The target was the DUF7689 domain-containing protein from the Terrabacteria group.

Target sequence: MNGRLEYRKLLRFPNLENTEYEVTSEETVDYNCFAFVAGEEDCRWDPVDPDGYWPDGVPRELTLDAFIKAYQTIGYECCDNGEIEPGFQKIAIYTYNGEPQHAAIQEENGMWKSKLGDWEDIQHELKGLENPNYYGVVQQILKRPVNLLK

Starting nanobody, numbered sequentially along the chain: QVQLVESGGGLVQAGGSLRLSCAASGATSRLEDVTWFRQAPGKEREFVAAVLLSDGRTTYLPSVKGRFTISRDNAKNTVYLQMSSLKPEDTAVYYCGGLVLISGIAGSFKEYWGQGTQVTVSS

Here is the predicted structure of the unmutated complex.
């Protein structure tokens, strides 16, 4: 395993050609990116799919507000930047045409990790997965304290 | 529910040309990209070319760049691989694959593959 995406997958992520990244898992359908940043690798977080998990009391909508509320149920709050902040875990929500399409979680070294749909997990720069026609742009950073888990 | 059928393979002399077709049928309105792979006997499958149908962006295996061109006819749901300046090392079974987005979330997709078409380049 050389840590590189197949050329066909790179077509969707034009920023990866000029940024640092590494593939960190095999492909799996067991979880999606939204579950992954919630720390879950055995379910899919999906407000549209009736079989997908979505927190009780949060609207089942493909909207930024609903996704913010979903992550607030596990302790996240809105944050205005993706810089390393000691004592906090950060995640990012990417939107295309205002709709959430992807999420990533920050690692201690300032790189980000996310699940590429049914493909692999990838370590990448925050803007490395931005795509004007697919995942869109980083629209919202959220953070939560990490002191419960250290 | 998407079917992909390759055609246009055959025997050709080195330096010659062929055009492969990948015809898509079924629920093709959500077909987002098409990729060509090839596999020679005893070798791993190798990426050749891909096109993103939303905006026409393409990418190519470096060894075929400048010799092969991927193009599309959306009205016919068909993607073409125009192969020129063919070399014996281009001999392989050529497969097309398609990616279909499901549910409106970009990371939710399904891949479909054709049965392949043989290309043989004689010296």
């Amino acid at each position: 395993m050389n840590g590189r995406l197949e050329y066909r997958k790179l077509l969707r992520f034009p920023n990866l050609e000029n940024t640092e990244y590494e593939v960190t898992s095999e492909e799996t359908v067991d979880y999606n990116c939204f579950a992954f940043v919630a720390g879950e690798e055995d379910c899919r977080w999906d407000p549209v799919d009736p079989d997908g998990y979505w927190p009780d009391g949060v609207p089942r909508e493909l909207t930024l507000d609903a996704f913010i509320k979903a992550y607030q149920t596990i302790g996240y709050e809105c944050c205005d930047n993706g810089e390393i902040e000691p004592g906090f875990q950060k995640i990012a929500i990417y939107t295309y045409n205002g709709e959430p399409q992807h999420a990533a979680i920050q690692e201690e070294n300032g790189m980000w990790k996310s699940k590429l749909g049914d493909w692999e997990d990838i370590q990448h720069e925050l803007k490395g997965l931005e795509n004007p026609n697919y995942y869109g742009v980083v629209q919202q950073i959220l953070k939560r304290p990490v002191n419960l888990l250290k | 529910q998407v079917q992909l059928v390759e055609s246009g393979g055959g025997l050709v002399q080195a330096g010659g040309s062929l055009r492969l077709s990948c015809a898509a049928s079924g629920a093709t309105s959500r077909l987002e990209d098409v990729t060509w792979f090839r596999q020679a006997p005893g070798k791993e499958r190798e990426f050749v070319a891909a096109v993103l149908l939303s905006d026409g962006r393409t990418t190519y295996l470096p060894s075929v760049k400048g010799r092969f061109t991927i193009s599309r006819d959306n009205a016919k749901n068909t993607v073409y691989l125009q192969m020129s300046s063919l070399k014996p090392e281009d001999t392989a079974v050529y497969y097309c694959g398609g990616l279909v987005l499901i549910s409106g979330i970009a990371g939710s997709f399904k891949e479909y593959w054709g049965q392949g078409t043989q290309v043989t380049v004689s010296s």

All structures and binding changes came from computational prediction, and none was measured.

## Mutant 1: S108A

S108A, in CDR3, greatly improved predicted binding over the starting nanobody and became the reference. Ser108 had grazed target Arg44, and alanine added only a slight contact with target Asp118. The benefit may have been indirect: in CDR1, Glu32 gained a salt bridge to target Arg12, while Asp33 formed a salt bridge and Thr35 a hydrogen bond with target Arg8.

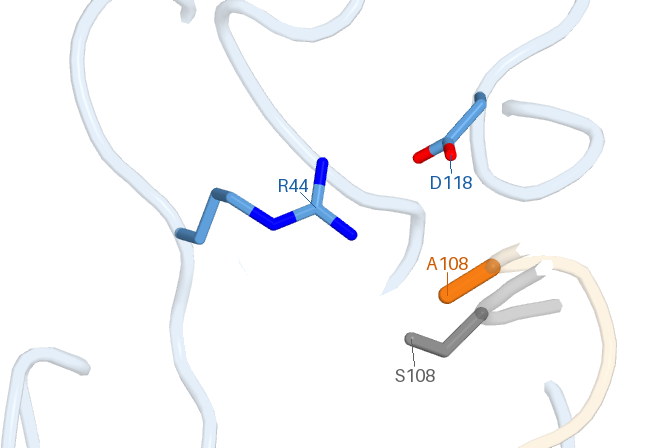
S108A beside target Arg44 and Asp118, with the old side chain gray, the new one orange and target residues blue. The close-ups each come from a single predicted structure, whose polar contacts are dashed; the text follows the consensus of the predictions, so the two can differ.

## Mutant 2: D33E/I105F/G107F

D33E/I105F/G107F ranked lower than the reference. Glu33 kept both salt bridges, and the two CDR3 phenylalanines added packing. However, the backbone hydrogen bonds from Gly107 to target Asp118 and Tyr134 disappeared, as did the new bonds of binder Glu32 and Thr35. These losses may have outweighed the packing.

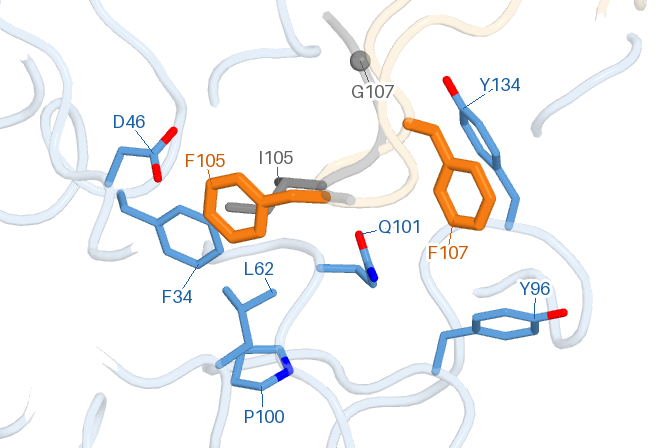
I105F/G107F with target Phe34, Leu62, Tyr96, Gln101 and Tyr134.

## Mutant 3: G107F

G107F alone was predicted to be deleterious. The ring lay against target Tyr96, Gln101 and Tyr134, but the glycine's backbone bonds and all the CDR1 bonds gained in mutant 1 were lost. Glycine's flexibility may have suited this version of the loop.

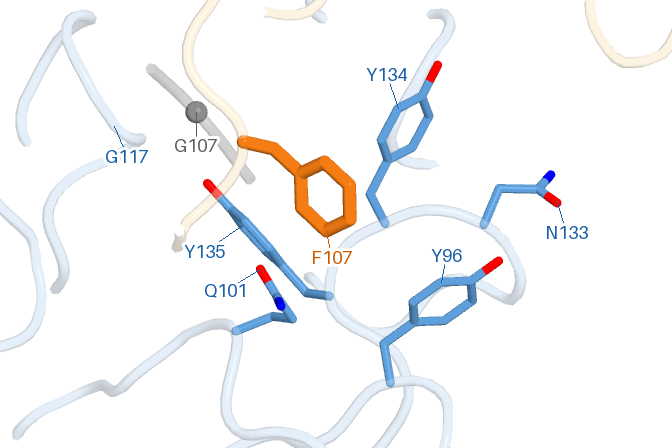
G107F with target Tyr96, Gln101 and Tyr134.

## Mutant 4: A106S

A106S, in CDR3, was expected to reduce affinity. Ala106 had packed against target Tyr134 and Tyr135 and hydrogen-bonded through its backbone to target Gln101. Serine traded these for a backbone bond to target Arg44, and CDR1 lost its bonds to target Arg8, apparently a poor exchange.

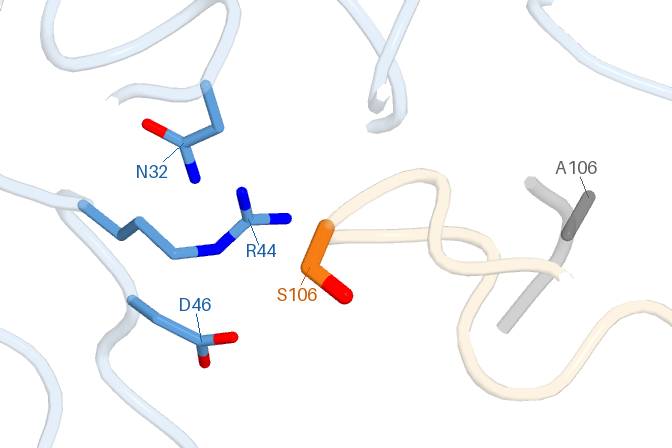
A106S near target Asn32, Arg44 and Asp46, with the old binder laid onto the new pose.

## Mutant 5: I105F

I105F alone came out far behind in the prediction. Phenylalanine kept the isoleucine's contacts with target Phe34 and Leu62 and also reached target Asp46. Yet binder Gly107 lost its backbone bond to target Asp118, and binder Glu32 its salt bridge, suggesting that fitting the ring disturbed other contacts.

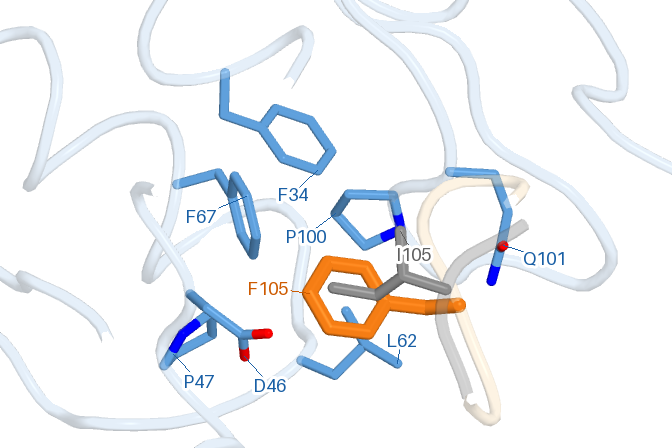
I105F with target Phe34, Asp46 and Leu62.

## Mutant 6: T35W/L52W/T59V

Predicted binding was sharply reduced by T35W/L52W/T59V, spanning CDR1 and CDR2. Trp35 touched target Arg8 without the threonine's hydrogen bond, Trp52 kept target Leu11 but lost Arg12, and Val59 preserved packing against target Tyr7 and Leu11. The pose shifted, perhaps to make room for the tryptophans, bringing binder Arg45 near the like-charged target Arg8.

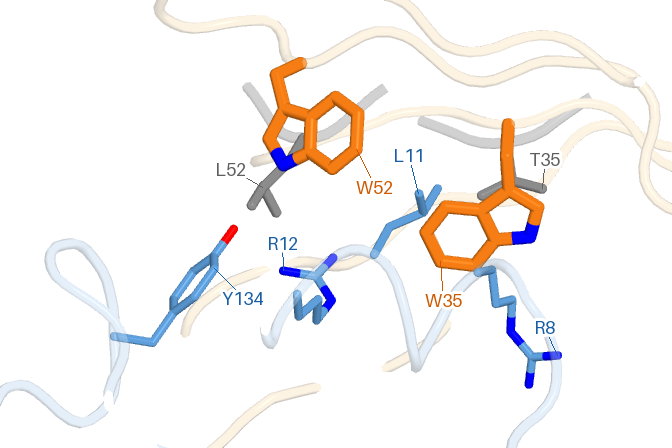
T35W/L52W with target Arg8, Leu11, Arg12 and Tyr134.

## Mutant 7: E32D/I105F/G107F

E32D/I105F/G107F ranked higher and became the reference. The shorter Asp32 kept the salt bridge to target Arg12 and added a hydrogen bond and packing with target Tyr134. Phe105 extended beyond target Phe34 and Leu62 to Asp46, Pro47 and Phe67, while Phe107 exchanged backbone bonds for packing against target Gln101, Tyr134 and Tyr135.

Both phenylalanines had ranked lower singly, and together alongside D33E. Asp32 may have let CDR1 stay engaged beside the bulkier CDR3, although E32D was never tested alone.

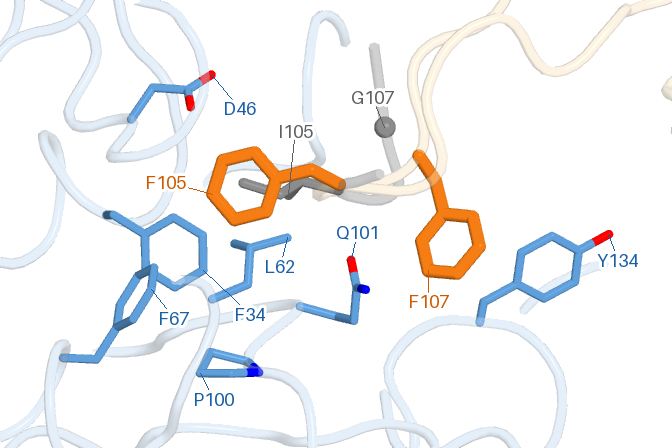
I105F/G107F with target Phe34, Leu62, Phe67, Gln101 and Tyr134.

## Mutant 8: D32N/T35N/G97R

D32N/T35N/G97R was predicted to be strongly deleterious. The complex could not be modelled reliably, so contacts offered no explanation. Removing an acid beside target Arg12 and adding a positive charge at the base of CDR3, near target Arg8, plausibly spoiled the charge match.

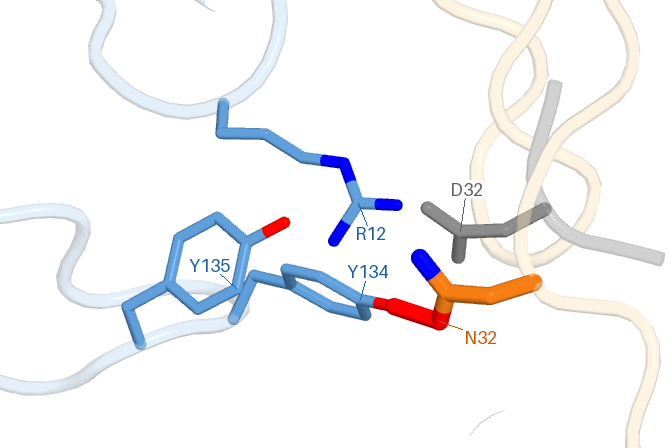
D32N with target Arg12, Tyr134 and Tyr135.

## Mutant 9: D32E/T35L/F107L

D32E/T35L/F107L ranked far lower. Glu32 still hydrogen-bonded to target Tyr134 but lost the salt bridge, and Leu35 had no hydroxyl to offer target Arg8. Leu107 stayed against the target's two tyrosines and exchanged Gln101 for Phe13. Weaker polar pairing with the arginines was one possible cause.

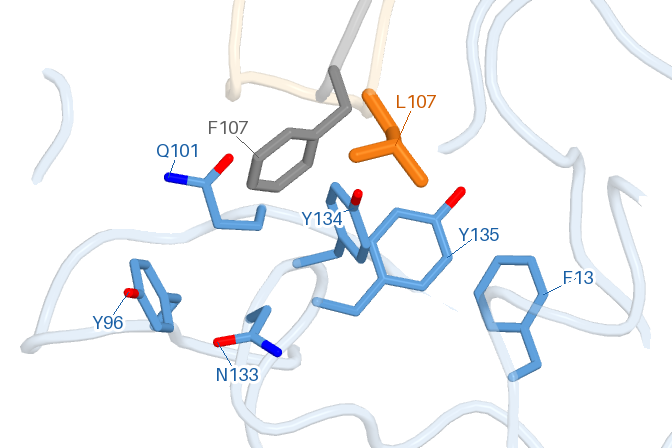
F107L with target Phe13, Gln101, Tyr134 and Tyr135.

## Mutant 10: A106P/F107M/F109T

The CDR3 substitutions A106P/F107M/F109T were expected to reduce affinity. Pro106, which lacks an amide hydrogen, lost the backbone bond to target Gln101, and Thr109 only brushed target Trp119, where phenylalanine had packed. Met107 gained contacts with target Arg12, Leu116 and Trp119 and a backbone bond to Asp118, apparently without compensating.

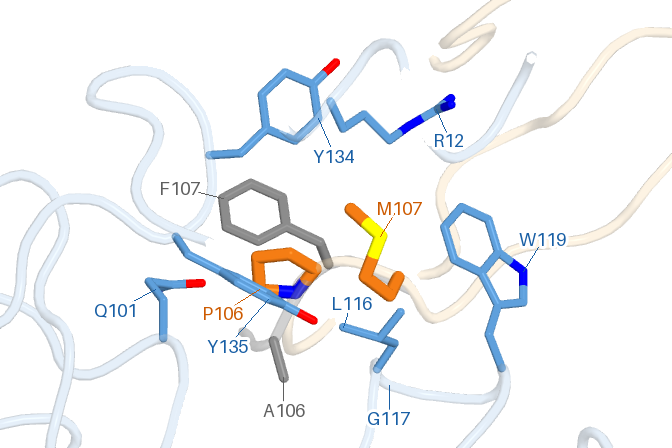
A106P/F107M with target Arg12, Gln101, Trp119 and Tyr135.

## Mutant 11: D32W/L99V/F107Y

Predicted binding was essentially unchanged by D32W/L99V/F107Y, and the reference stayed. In a shifted pose, Trp32 kept only packing against target Tyr134, Val99 touched target Arg12 instead of Arg8, and CDR1 lost its bonds to target Arg8. Tyr107 moved toward target Phe34 and Leu62 and hydrogen-bonded to Asp46 and Gln101, possibly offsetting those losses.

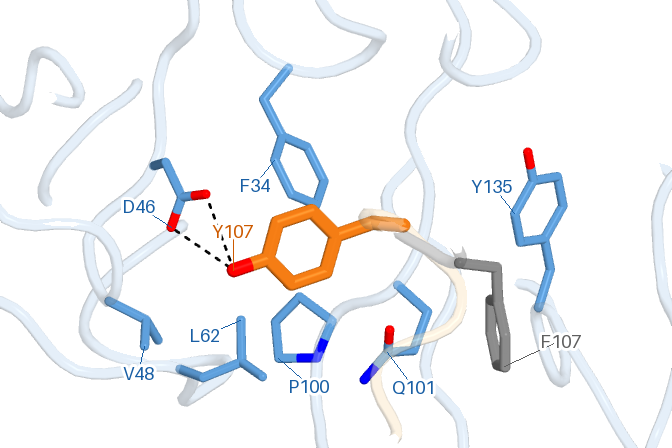
F107Y with target Phe34, Asp46, Leu62 and Gln101.

## Mutant 12: G97F

G97F came out behind in the prediction. Glycine had scarcely reached target Arg8, whereas the ring packed against it, and binder Asp33 and Thr35 lost their bonds to that arginine. Bulk here probably interfered with the polar pairing.

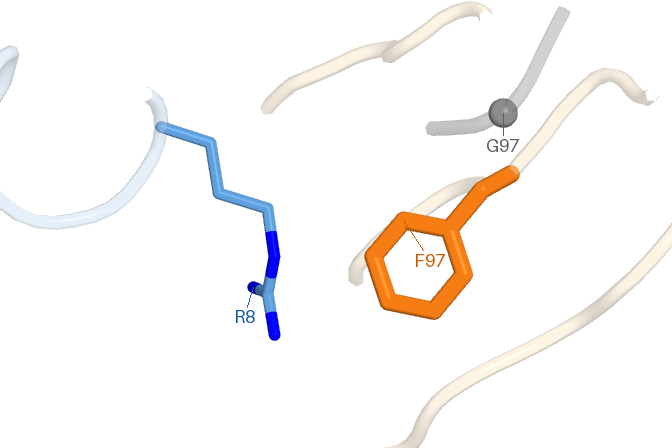
G97F beside target Arg8.

## Mutant 13: R57L

R57L, in CDR2, was predicted to be neutral and was not retained. Arg57 had touched target Pro14 and formed a salt bridge with target Glu17, while leucine rested on target Leu11. Either the bridge contributed little or the hydrophobic contact made up for it.

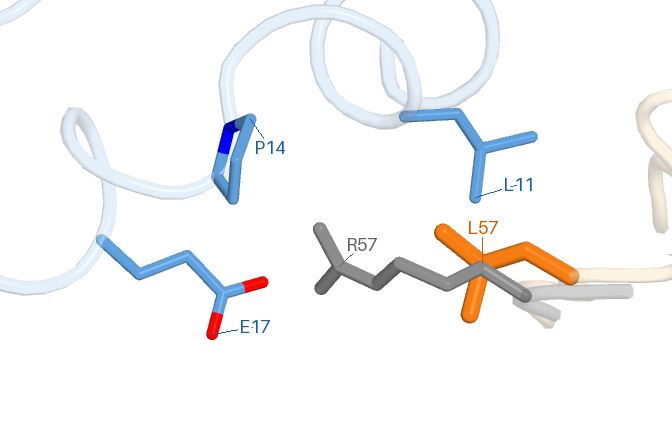
R57L with target Leu11, Pro14 and Glu17.

## Mutant 14: S54K/T59F/G97A

A large drop in affinity was expected for S54K/T59F/G97A. Lys54 gained a hydrogen bond to the backbone of target Asn133, Phe59 kept target Leu11 but lost Tyr7, and Ala97 remained marginal. Binder Asp33 and Thr35 again lost their bonds to target Arg8, though no single substitution could be blamed.

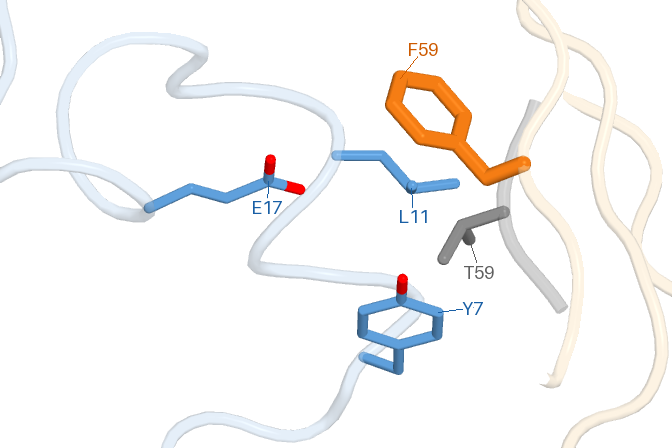
T59F with target Tyr7, Leu11 and Glu17.

## Mutant 15: A106S

A106S, now in the background of mutant 7, was expected to enhance affinity and became the reference. Serine made only glancing contacts and gave up the alanine's backbone bond to target Gln101. That target residue bonded instead to the backbone of binder Phe105, while binder Phe107 reached target Phe13 and binder Ser54 hydrogen-bonded to target Asn133. The contrast with mutant 4 suggested that serine helped through a rearrangement that depended on the surrounding residues.

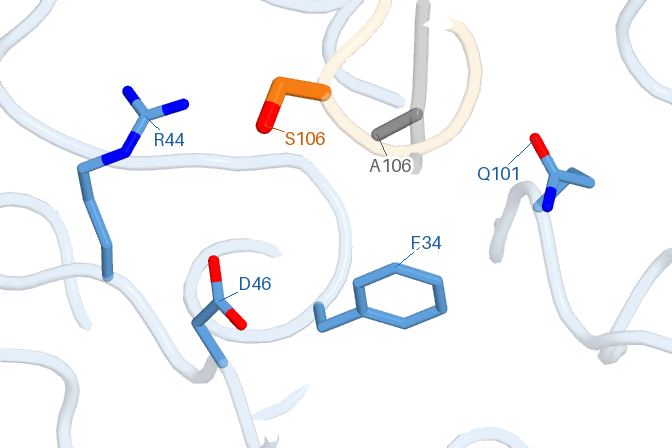
A106S with target Phe34, Arg44, Asp46 and Gln101.

## Mutant 16: L52V

L52V, in CDR2, ranked far lower. Leucine had spanned target Leu11 and Arg12, but the shorter valine reached only Leu11, and CDR1 lost its bonds to target Arg8. Tryptophan had also lost the Arg12 contact in mutant 6, suggesting that leucine's shape mattered beyond its hydrophobicity.

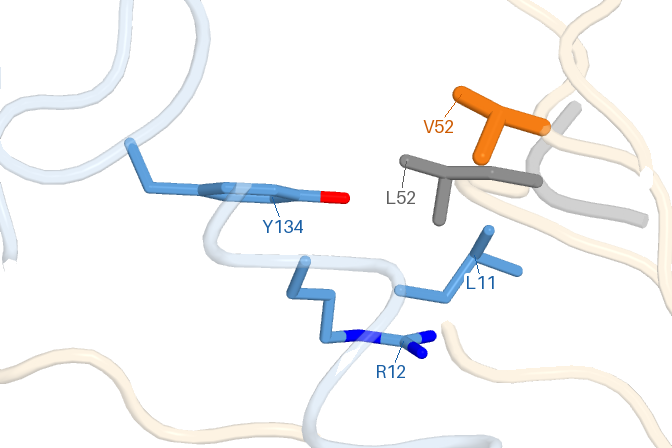
L52V with target Leu11, Arg12 and Tyr134.

## Mutant 17: T35S/F109L/E111Q

T35S/F109L/E111Q greatly reduced predicted binding. Ser35 kept the hydrogen bond to target Arg8 but lost the packing, and Gln111 replaced a salt bridge to the same arginine with a hydrogen bond. Leu109 held target Trp119 but lost Arg12. These conservative substitutions may together have loosened the hold on both arginines.

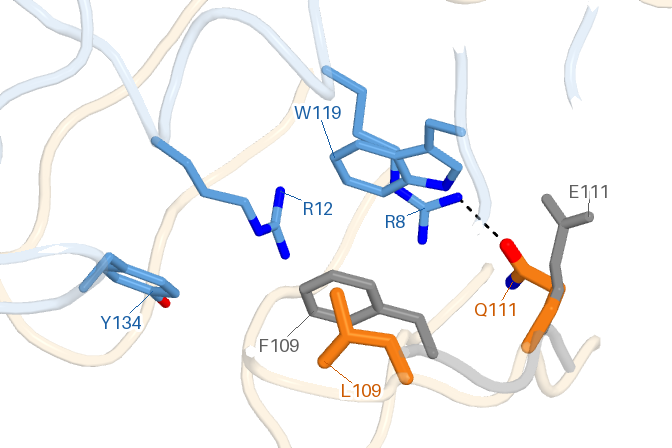
F109L/E111Q with target Arg8, Arg12 and Trp119.

## Final design

Mutant 15 was the best overall. It carried E32D/I105F/A106S/G107F/S108A and ranked far higher than the starting nanobody, with a confidently predicted interface.

Final sequence: QVQLVESGGGLVQAGGSLRLSCAASGATSRLDDVTWFRQAPGKEREFVAAVLLSDGRTTYLPSVKGRFTISRDNAKNTVYLQMSSLKPEDTAVYYCGGLVLISGFSFAFKEYWGQGTQVTVSS

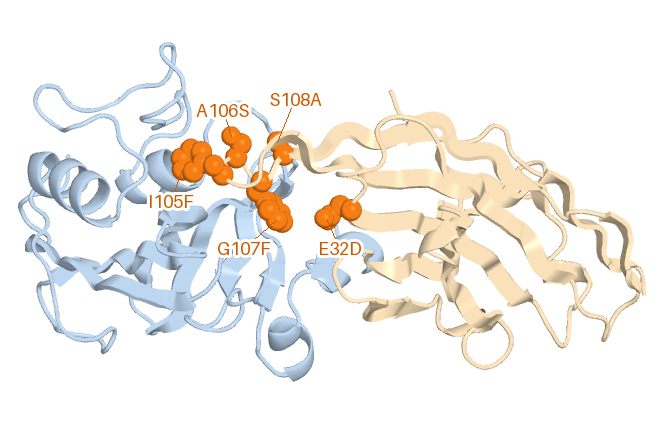
The final complex, with the target pale blue, the binder pale orange and side chains that differ from the start as orange spheres.

## What the predictions favored

The predictions favored acidic side chains facing the target's helical Arg8 and Arg12: binder Asp32, Asp33 and Glu111, supported by the small, hydrogen-bonding Thr35. Hydrophobic packing surrounded these pairs, with binder Leu52 across target Leu11 and Arg12, and binder Phe109 across target Arg12 and Trp119. Binder Phe47, Thr59 and Pro62 covered target Tyr7.

In CDR3, the favored arrangement placed Phe105 against target Phe34, Leu62 and Phe67, and Phe107 among target Phe13, Trp119, Tyr134 and Tyr135, with small residues at binder positions 106 and 108. Context mattered: the rings came out ahead only together with Asp32, and Ser106 only once all three were present.

The predictions disfavored shortening binder Leu52, adding bulk at position 97, and combinations that replaced Thr35, Thr59 or Phe109. Loss of polar bonds to the two target arginines was the most common feature of lower-ranked mutants, although mutant 11 suggested that new contacts elsewhere could offset it.